# Designing a nanobody against HPr

The target is the phosphocarrier protein HPr from a Planctomycetota bacterium.

Target sequence: MELRRTVHVVNEQGLHARPCHAVVAMALEYLAELSVCHGEYQVNGKSILSLMTLNAPQGTELLLVASGADAAQLLDVLEDLFRAGFAIGES

Starting nanobody, numbered sequentially along its chain: QVQLQESGGGLVQAGGSLRLSCAASGSTSGIHRYGWYRQAPGKQRELVAVIILRDTKYADSVKGRFTISRDNAKNTVYLQMDSLRPEDTAVYYCNAKDLFSIGLEYWGQGTQVTVSS

Folding the sequences together gives this model.
Amino acid sequence: MELRRTVHVVNEQGLHARPCHAVVAMALEYLAELSVCHGEYQVNGKSILSLMTLNAPQGTELLLVASGADAAQLLDVLEDLFRAGFAIGES
Amino acid sequence: QVQLQESGGGLVQAGGSLRLSCAASGSTSGIHRYGWYRQAPGKQRELVAVIILRDTKYADSVKGRFTISRDNAKNTVYLQMDSLRPEDTAVYYCNAKDLFSIGLEYWGQGTQVTVSS
């Protein structure tokens, strides 16, 4: 079953290499497949290089699409990560 | 530069409980995934439990008996082990991964848990 979650890029520098690494590192803890979409442009959410091609600046709305047994849990943690602007562990 | 120190291991009879602690120190702000692994003699190290932000995951062999938790104020991760069995005997290792730096992973020195019948 495919699940979808809308997230926003809230951090000032956008979806650059560090946030992309965090997305992939987190997604690899889950069995679910992950795609990240900007409009009709869709990339593999488990590939740092693919995610970097989104070049999503601050304010961009992205659609997370996940499928697999743990897809809901993956989307929950990714939503938290995006909501925090990738500043987790910092005030 | 993260240091992990496990504690709380020991000898316990089957059916008993132990709580393991993993104290994290150093530059911990980039770490959002903590895990407990274990290695019995002659076996490969295996994942026991992980905590990722608000999500927890467990190996099937420990579901319902072990609980991973964290105390952010103390930079400490716990593994509450209940209903222990002899097959839980192993060295337990704390592990941490930095979600923002490629390949950064930290391991503790391990703490021995021995469950006697």

Every structure and binding effect described here is a computed prediction, and none has been measured.

## 1. L53F + D98S + I102F

Is the L53F + D98S + I102F variant predicted to strengthen or weaken binding? Neither: predicted binding stays about the same, and the starting design remains the current lead.

In the binder's CDR2, F53 keeps leucine's contacts with target M26 and I88 and extends to V77 and L81. In CDR3, F102 adds target A25 but loses a backbone hydrogen bond to H21, while position 98 has no lasting contact either way. Binder G30 and H32 also gain hydrogen bonds, yet the added contacts bring no net benefit.

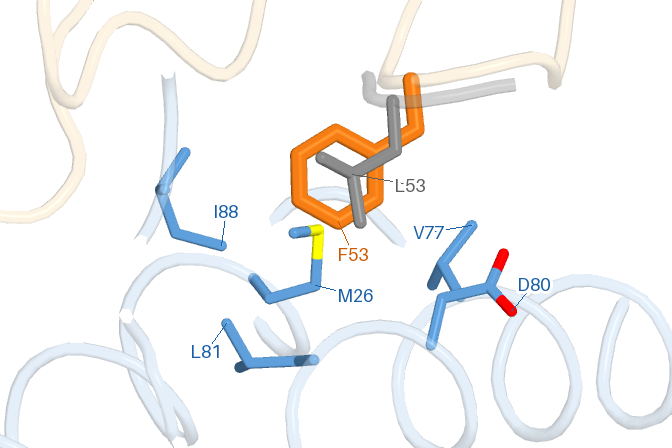
L53F with the old side chain in gray, the new one in orange, and target M26, V77, L81 and I88 in blue. The close-ups each come from a single predicted structure, whose polar contacts are dashed; the text goes by what most predictions agree on, which may be fewer bonds.

## 2. R33P + F100L + G103R

Suppose R33P + F100L + G103R is introduced: is binding predicted to drop? Yes, it is, and the variant is set aside.

No reliable bound arrangement emerges, so we must reason from the old contacts. Binder R33 forms a salt bridge with target E29, and F100 rests against target R18, A22 and F86. Proline removes the charge and leucine shrinks the packing surface. Either could hurt, as could a bulky arginine in place of the previously uninvolved G103.

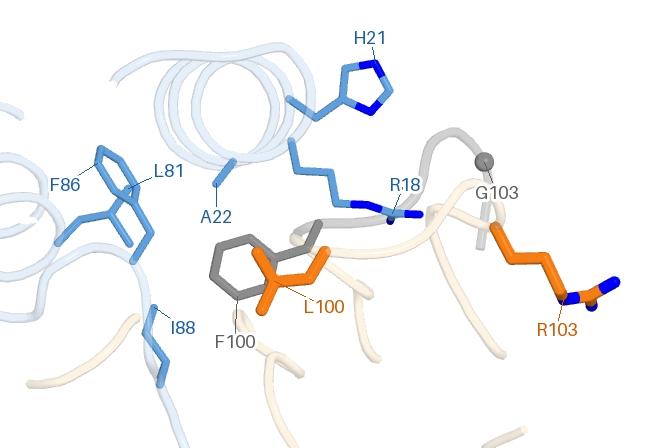
F100L and G103R with target R18, H21, A22 and F86.

## 3. G30S + L99I

Is G30S + L99I deleterious to binding? No, it is predicted to be advantageous, and this variant becomes the current lead.

Binder L99 lies against target A22, A25 and M26, with a backbone hydrogen bond to H21. Isoleucine keeps A22 and trades the rest for target L81 and I88. Branching closer to the backbone may suit this hydrophobic patch, although binder S30, which now grazes target I88, could share the credit.

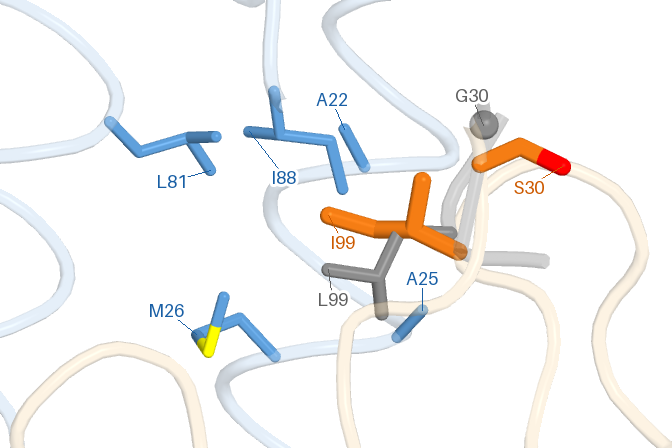
L99I and G30S with target A22, A25, M26, L81 and I88.

## 4. H32F + K57R + D98Y

Does predicted binding survive H32F + K57R + D98Y intact? Yes, and it improves, so these changes join G30S + L99I in the current lead.

In CDR1, binder H32 contacts only target M26, whereas F32 spreads across A25, M26 and E29. A nonpolar ring plausibly suits this helix face. Binder R57 repeats lysine's interactions: a hydrogen bond to the backbone of target E29, packing against Y30 and a salt bridge with D70. Position 98 swaps a faint contact with target A25 for one with R18. F32 looks the likeliest contributor, but it is not tested alone.

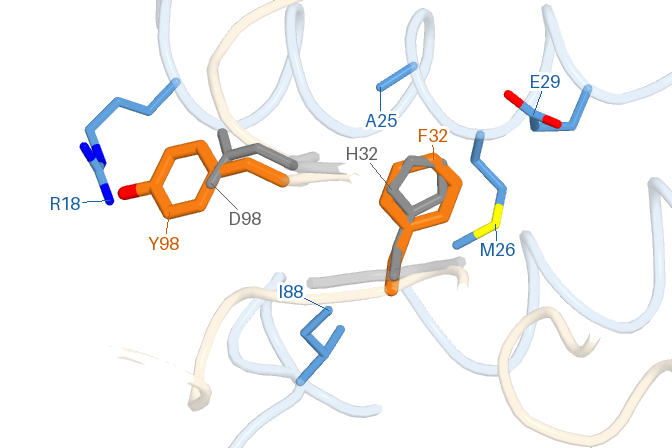
H32F and D98Y with target R18, A25, M26 and E29.

## 5. R57F + I99G + I102V

Is the R57F + I99G + I102V variant a stronger binder than the current lead? No, it is predicted to be far weaker.

The nanobody cannot be placed with confidence, but the old contacts suggest why it suffers. Phenylalanine cannot reproduce R57's salt bridge with target D70, and glycine removes the side chain that reaches target L81 and I88. Valine also shortens binder I102, which in the current lead sits against target V24, A25 and I48.

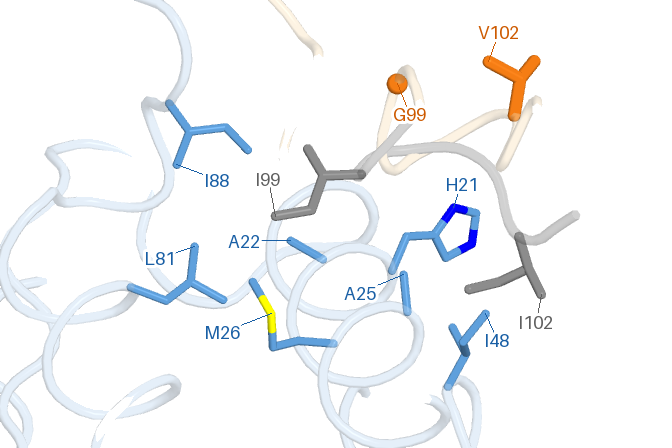
I99G and I102V with target A22, A25, I48, L81 and I88.

## 6. T56I + R57K + Y98D

How should we characterise the outcome of T56I + R57K + Y98D? Predicted binding is essentially unchanged, and the current lead stays.

Binder K57 makes the same contacts as arginine, position 56 stays clear of the target, and D98 gives up only a glancing touch on target R18. Binder D55 adds packing against target Y30. Undoing K57R and D98Y at no evident cost strengthens the case for F32 in variant 4.

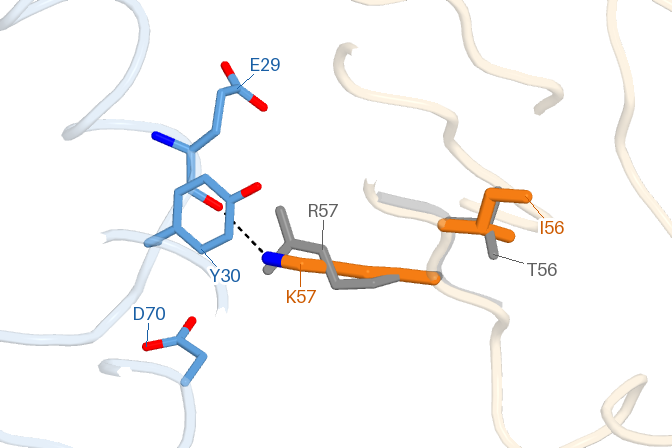
R57K and T56I with target E29, Y30 and D70.

## 7. F32I + D55T + I99Y

Is F32I + D55T + I99Y predicted to strengthen or weaken binding? It is predicted to weaken it greatly.

With no trustworthy model of the complex, the causes are uncertain. Isoleucine lacks the flat ring that binder F32 lays on the target helix. Threonine may not sustain binder D55's hydrogen bond to target Y30, and tyrosine may be too large for the place I99 occupies.

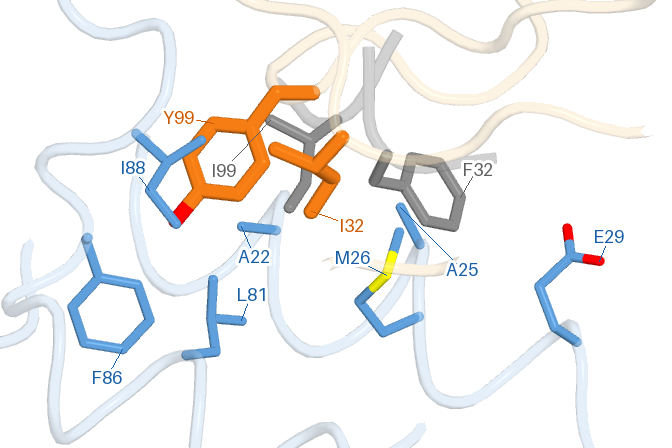
I99Y and F32I with target A22, A25, M26, E29, L81 and I88.

## 8. S29Y + F32M

If we introduce S29Y + F32M, is binding predicted to drop? Yes, and steeply.

Binder S29 makes a backbone-to-backbone hydrogen bond with target G89. Tyrosine loses it, instead lying against G89 and E90 and hydrogen bonding to E90. Binder M32 reaches the same target residues as phenylalanine. The contacts hardly explain so large a fall, though the lost backbone pairing or methionine's greater flexibility may contribute.

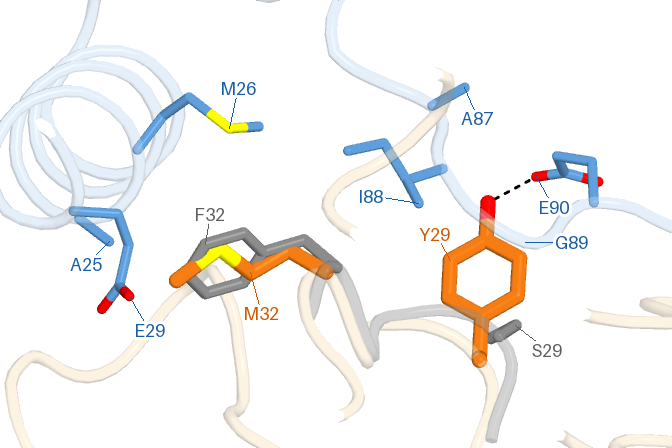
F32M and S29Y with target A25, M26, E29, G89 and E90.

## 9. R57K + S101E + I102P

Is R57K + S101E + I102P deleterious? Yes, modelled binding suffers.

Binder K57 again preserves arginine's contacts, and position 101 has no stable partner before or after. Proline, however, exchanges I102's packing against target V24, A25 and I48 for a brush with H21, and binder L53 loses target I88. Lost hydrophobic contact and a constrained CDR3 backbone are plausible causes.

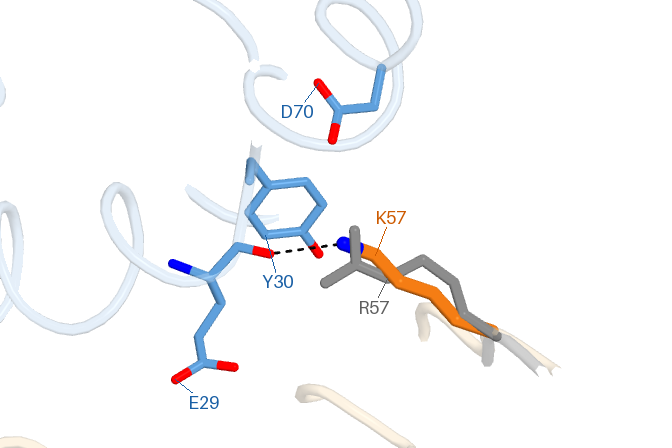
R57K with target E29, Y30 and D70.

## 10. S30F + D55W + R57M

Does binding come through S30F + D55W + R57M intact? No, it is predicted to weaken sharply.

Binder F30 settles against target I88. W55 leaves target Y30 and Q73 to lie on D76 and V77 and hydrogen bond to D80. M57 loses the bonds to target D70 and the E29 backbone and only skims Y30, while binder I99 loses target L81. The new packing apparently cannot make up for the polar network it displaces.

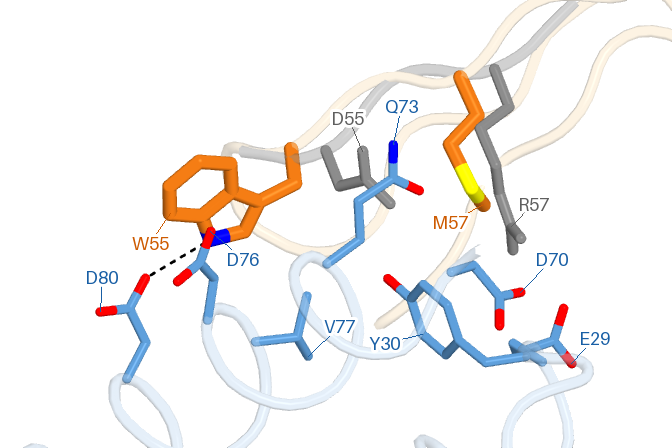
D55W and R57M with target Y30, D70, Q73, D76, V77 and D80.

## 11. R57K + I102E

Does the R57K + I102E variant bind more strongly than the current lead? No, it is expected to bind more weakly.

Lysine retains the contacts at binder position 57 and appears tolerated in variant 6, so suspicion falls on E102. It leaves target V24, A25 and I48 and scarcely reaches H21, while binder I99 loses target L81. A charged carboxylate is probably a poor match for that nonpolar patch.

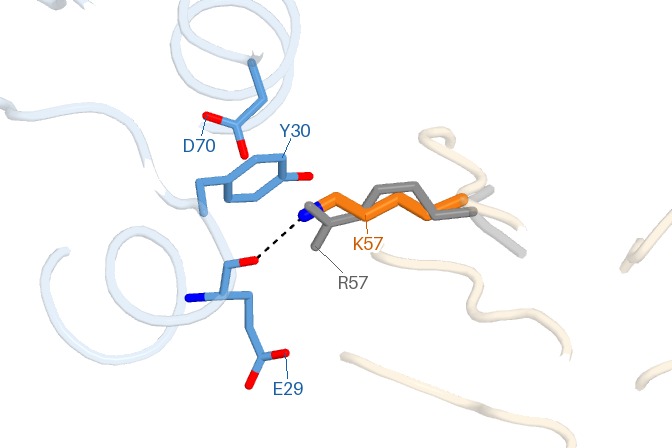
R57K beside target E29, Y30 and D70.

## 12. I52K + Y98E

What is the binding outcome of I52K + Y98E? Predicted binding is severely impaired.

Binder I52 nestles among target M26, E29 and Y30, and lysine loses M26. Nearby, binder L53 loses target I88 and D55 loses target Q73, whereas E98 forfeits only a light contact with target R18. The likely lesson is that position 52 needs hydrophobic bulk to seat CDR2, even with an acidic target residue close by.

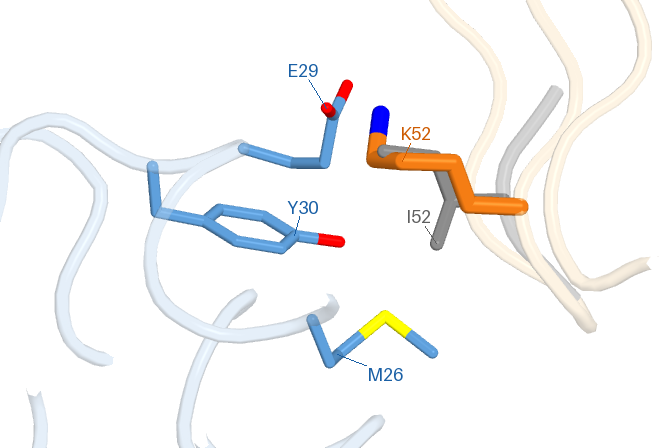
I52K with target M26, E29 and Y30.

## 13. S30V + R54K + F100L

Should S30V + R54K + F100L strengthen or weaken binding? The prediction is a large weakening.

Binder K54 keeps its charge but not arginine's salt bridge with target D80. L100 only grazes target R18 and H21, where phenylalanine rests on R18 and A22, and V30 makes no lasting contact. Binder L53 gains target L81, but D55, R57 and I99 all lose interactions, suggesting that modest changes can together unsettle a whole interface.

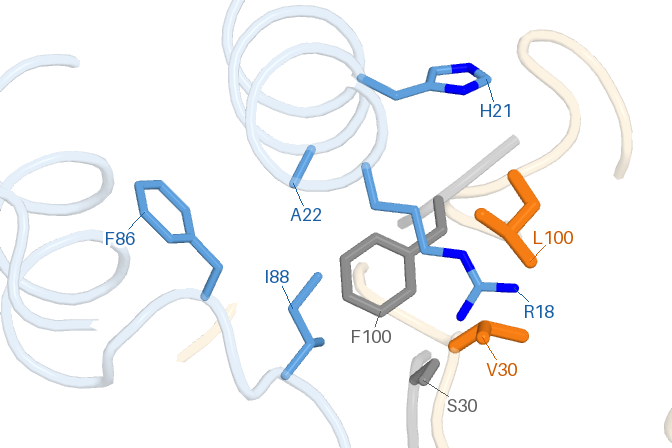
F100L and S30V with target R18, H21, A22 and I88.

## 14. R54N + F100D

Assume R54N + F100D is made: is binding predicted to fall? Yes, it is predicted to fall.

Binder D100 forms a salt bridge with target R18, but the ring's packing against R18 and A22 is gone. Neutral N54 loses the bridge to target D80, and binder I99 slips off target L81. The new charge pair seems insufficient to cover those losses.

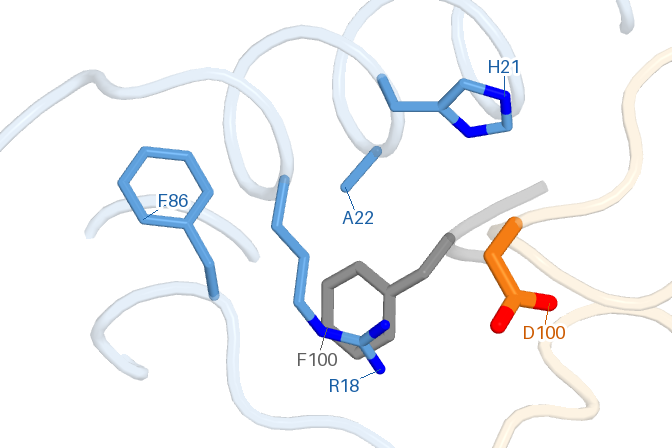
F100D with target R18, H21, A22 and F86.

## 15. S30A + I31V + F32D

Is S30A + I31V + F32D deleterious to binding? Yes, it is predicted to be highly so.

No convincing complex is found. In the current lead, binder S30 and I31 merely brush target I88, so trimming them seems the lesser disturbance. Aspartate at 32 replaces a hydrophobic ring with a negative charge beside target E29, making repulsion and lost packing the likelier explanation.

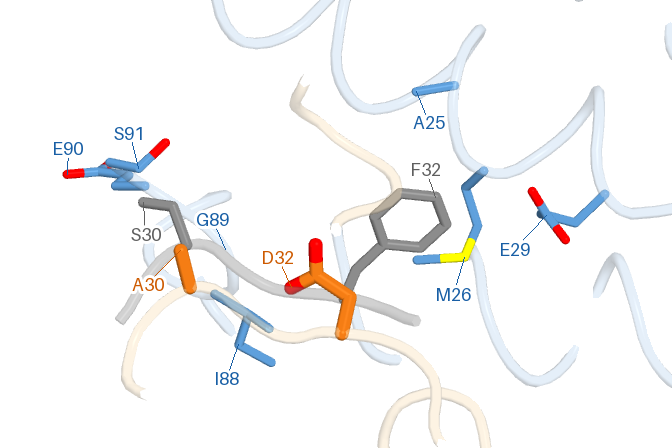
F32D and S30A with target A25, M26, E29 and I88.

## 16. I31L + I99Y

Does predicted binding survive I31L + I99Y intact? No, it weakens, and the current lead stands.

Binder L31 loses a marginal contact with target I88. Y99 keeps target A22 and I88 and hydrogen bonds to the G89 backbone, but gives up L81. Meanwhile binder S29 loses its own bond to G89, and F100 loses target A22. Tyrosine may be gaining its hydrogen bond at its neighbours' expense.

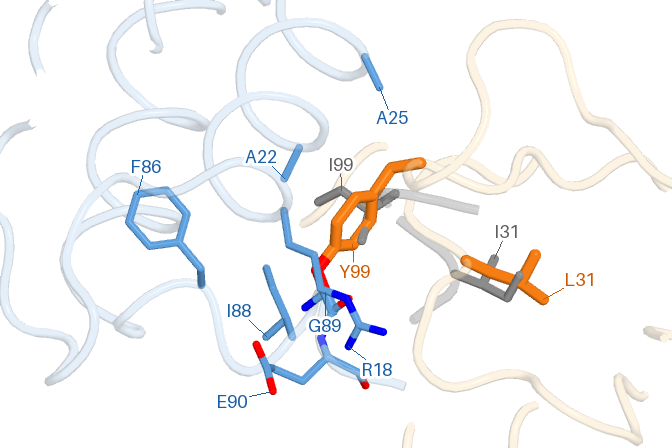
I99Y and I31L with target A22, I88 and G89.

## What HPr wants from a binder

The best design is variant 4, carrying G30S + H32F + K57R + D98Y + L99I. It is predicted to bind far better than the start, with moderate confidence in its modelled interface.

Final sequence: QVQLQESGGGLVQAGGSLRLSCAASGSTSSIFRYGWYRQAPGKQRELVAVIILRDTRYADSVKGRFTISRDNAKNTVYLQMDSLRPEDTAVYYCNAKYIFSIGLEYWGQGTQVTVSS

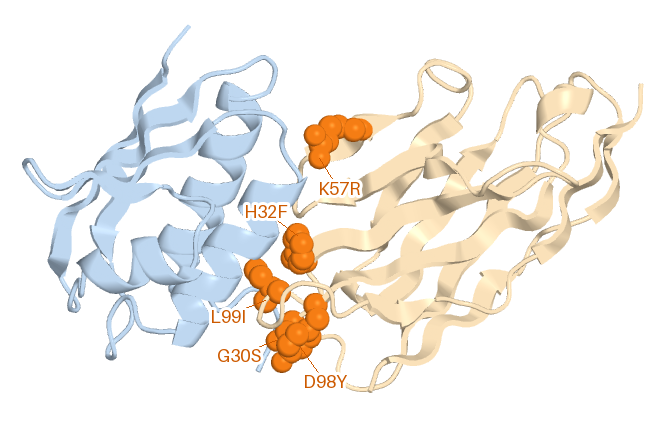
The final complex, with the target in pale blue, the binder in pale orange and the side chains that differ from the start as orange spheres.

The predictions favor a hydrophobic centre, although grouped changes leave each position's role an inference. Binder F32 supplies a ring over target A25, M26 and E29, beside aliphatic I52 and L53, where phenylalanine also seems tolerated. In CDR3, branched I99 spans target A22, L81 and I88, aromatic F100 covers target R18 and A22, and I102 meets target V24, A25 and I48.

Around that centre, they favor positive side chains facing the target's acids: binder R33 and K97 at target E29, R54 at target D80, and arginine or lysine at 57 by target D70. Hydrogen bonds from binder D55 to target Y30, and between the backbones of binder S29 and target G89, complete the rim. Binder positions 56 and 98 appear to matter little.

The predictions argue against putting charge at binder positions 32, 52, 100 or 102, removing the rings at 32 and 100, placing glycine or tyrosine at 99 or proline at 33 or 102, and trading the rim's polar bonds for extra bulk.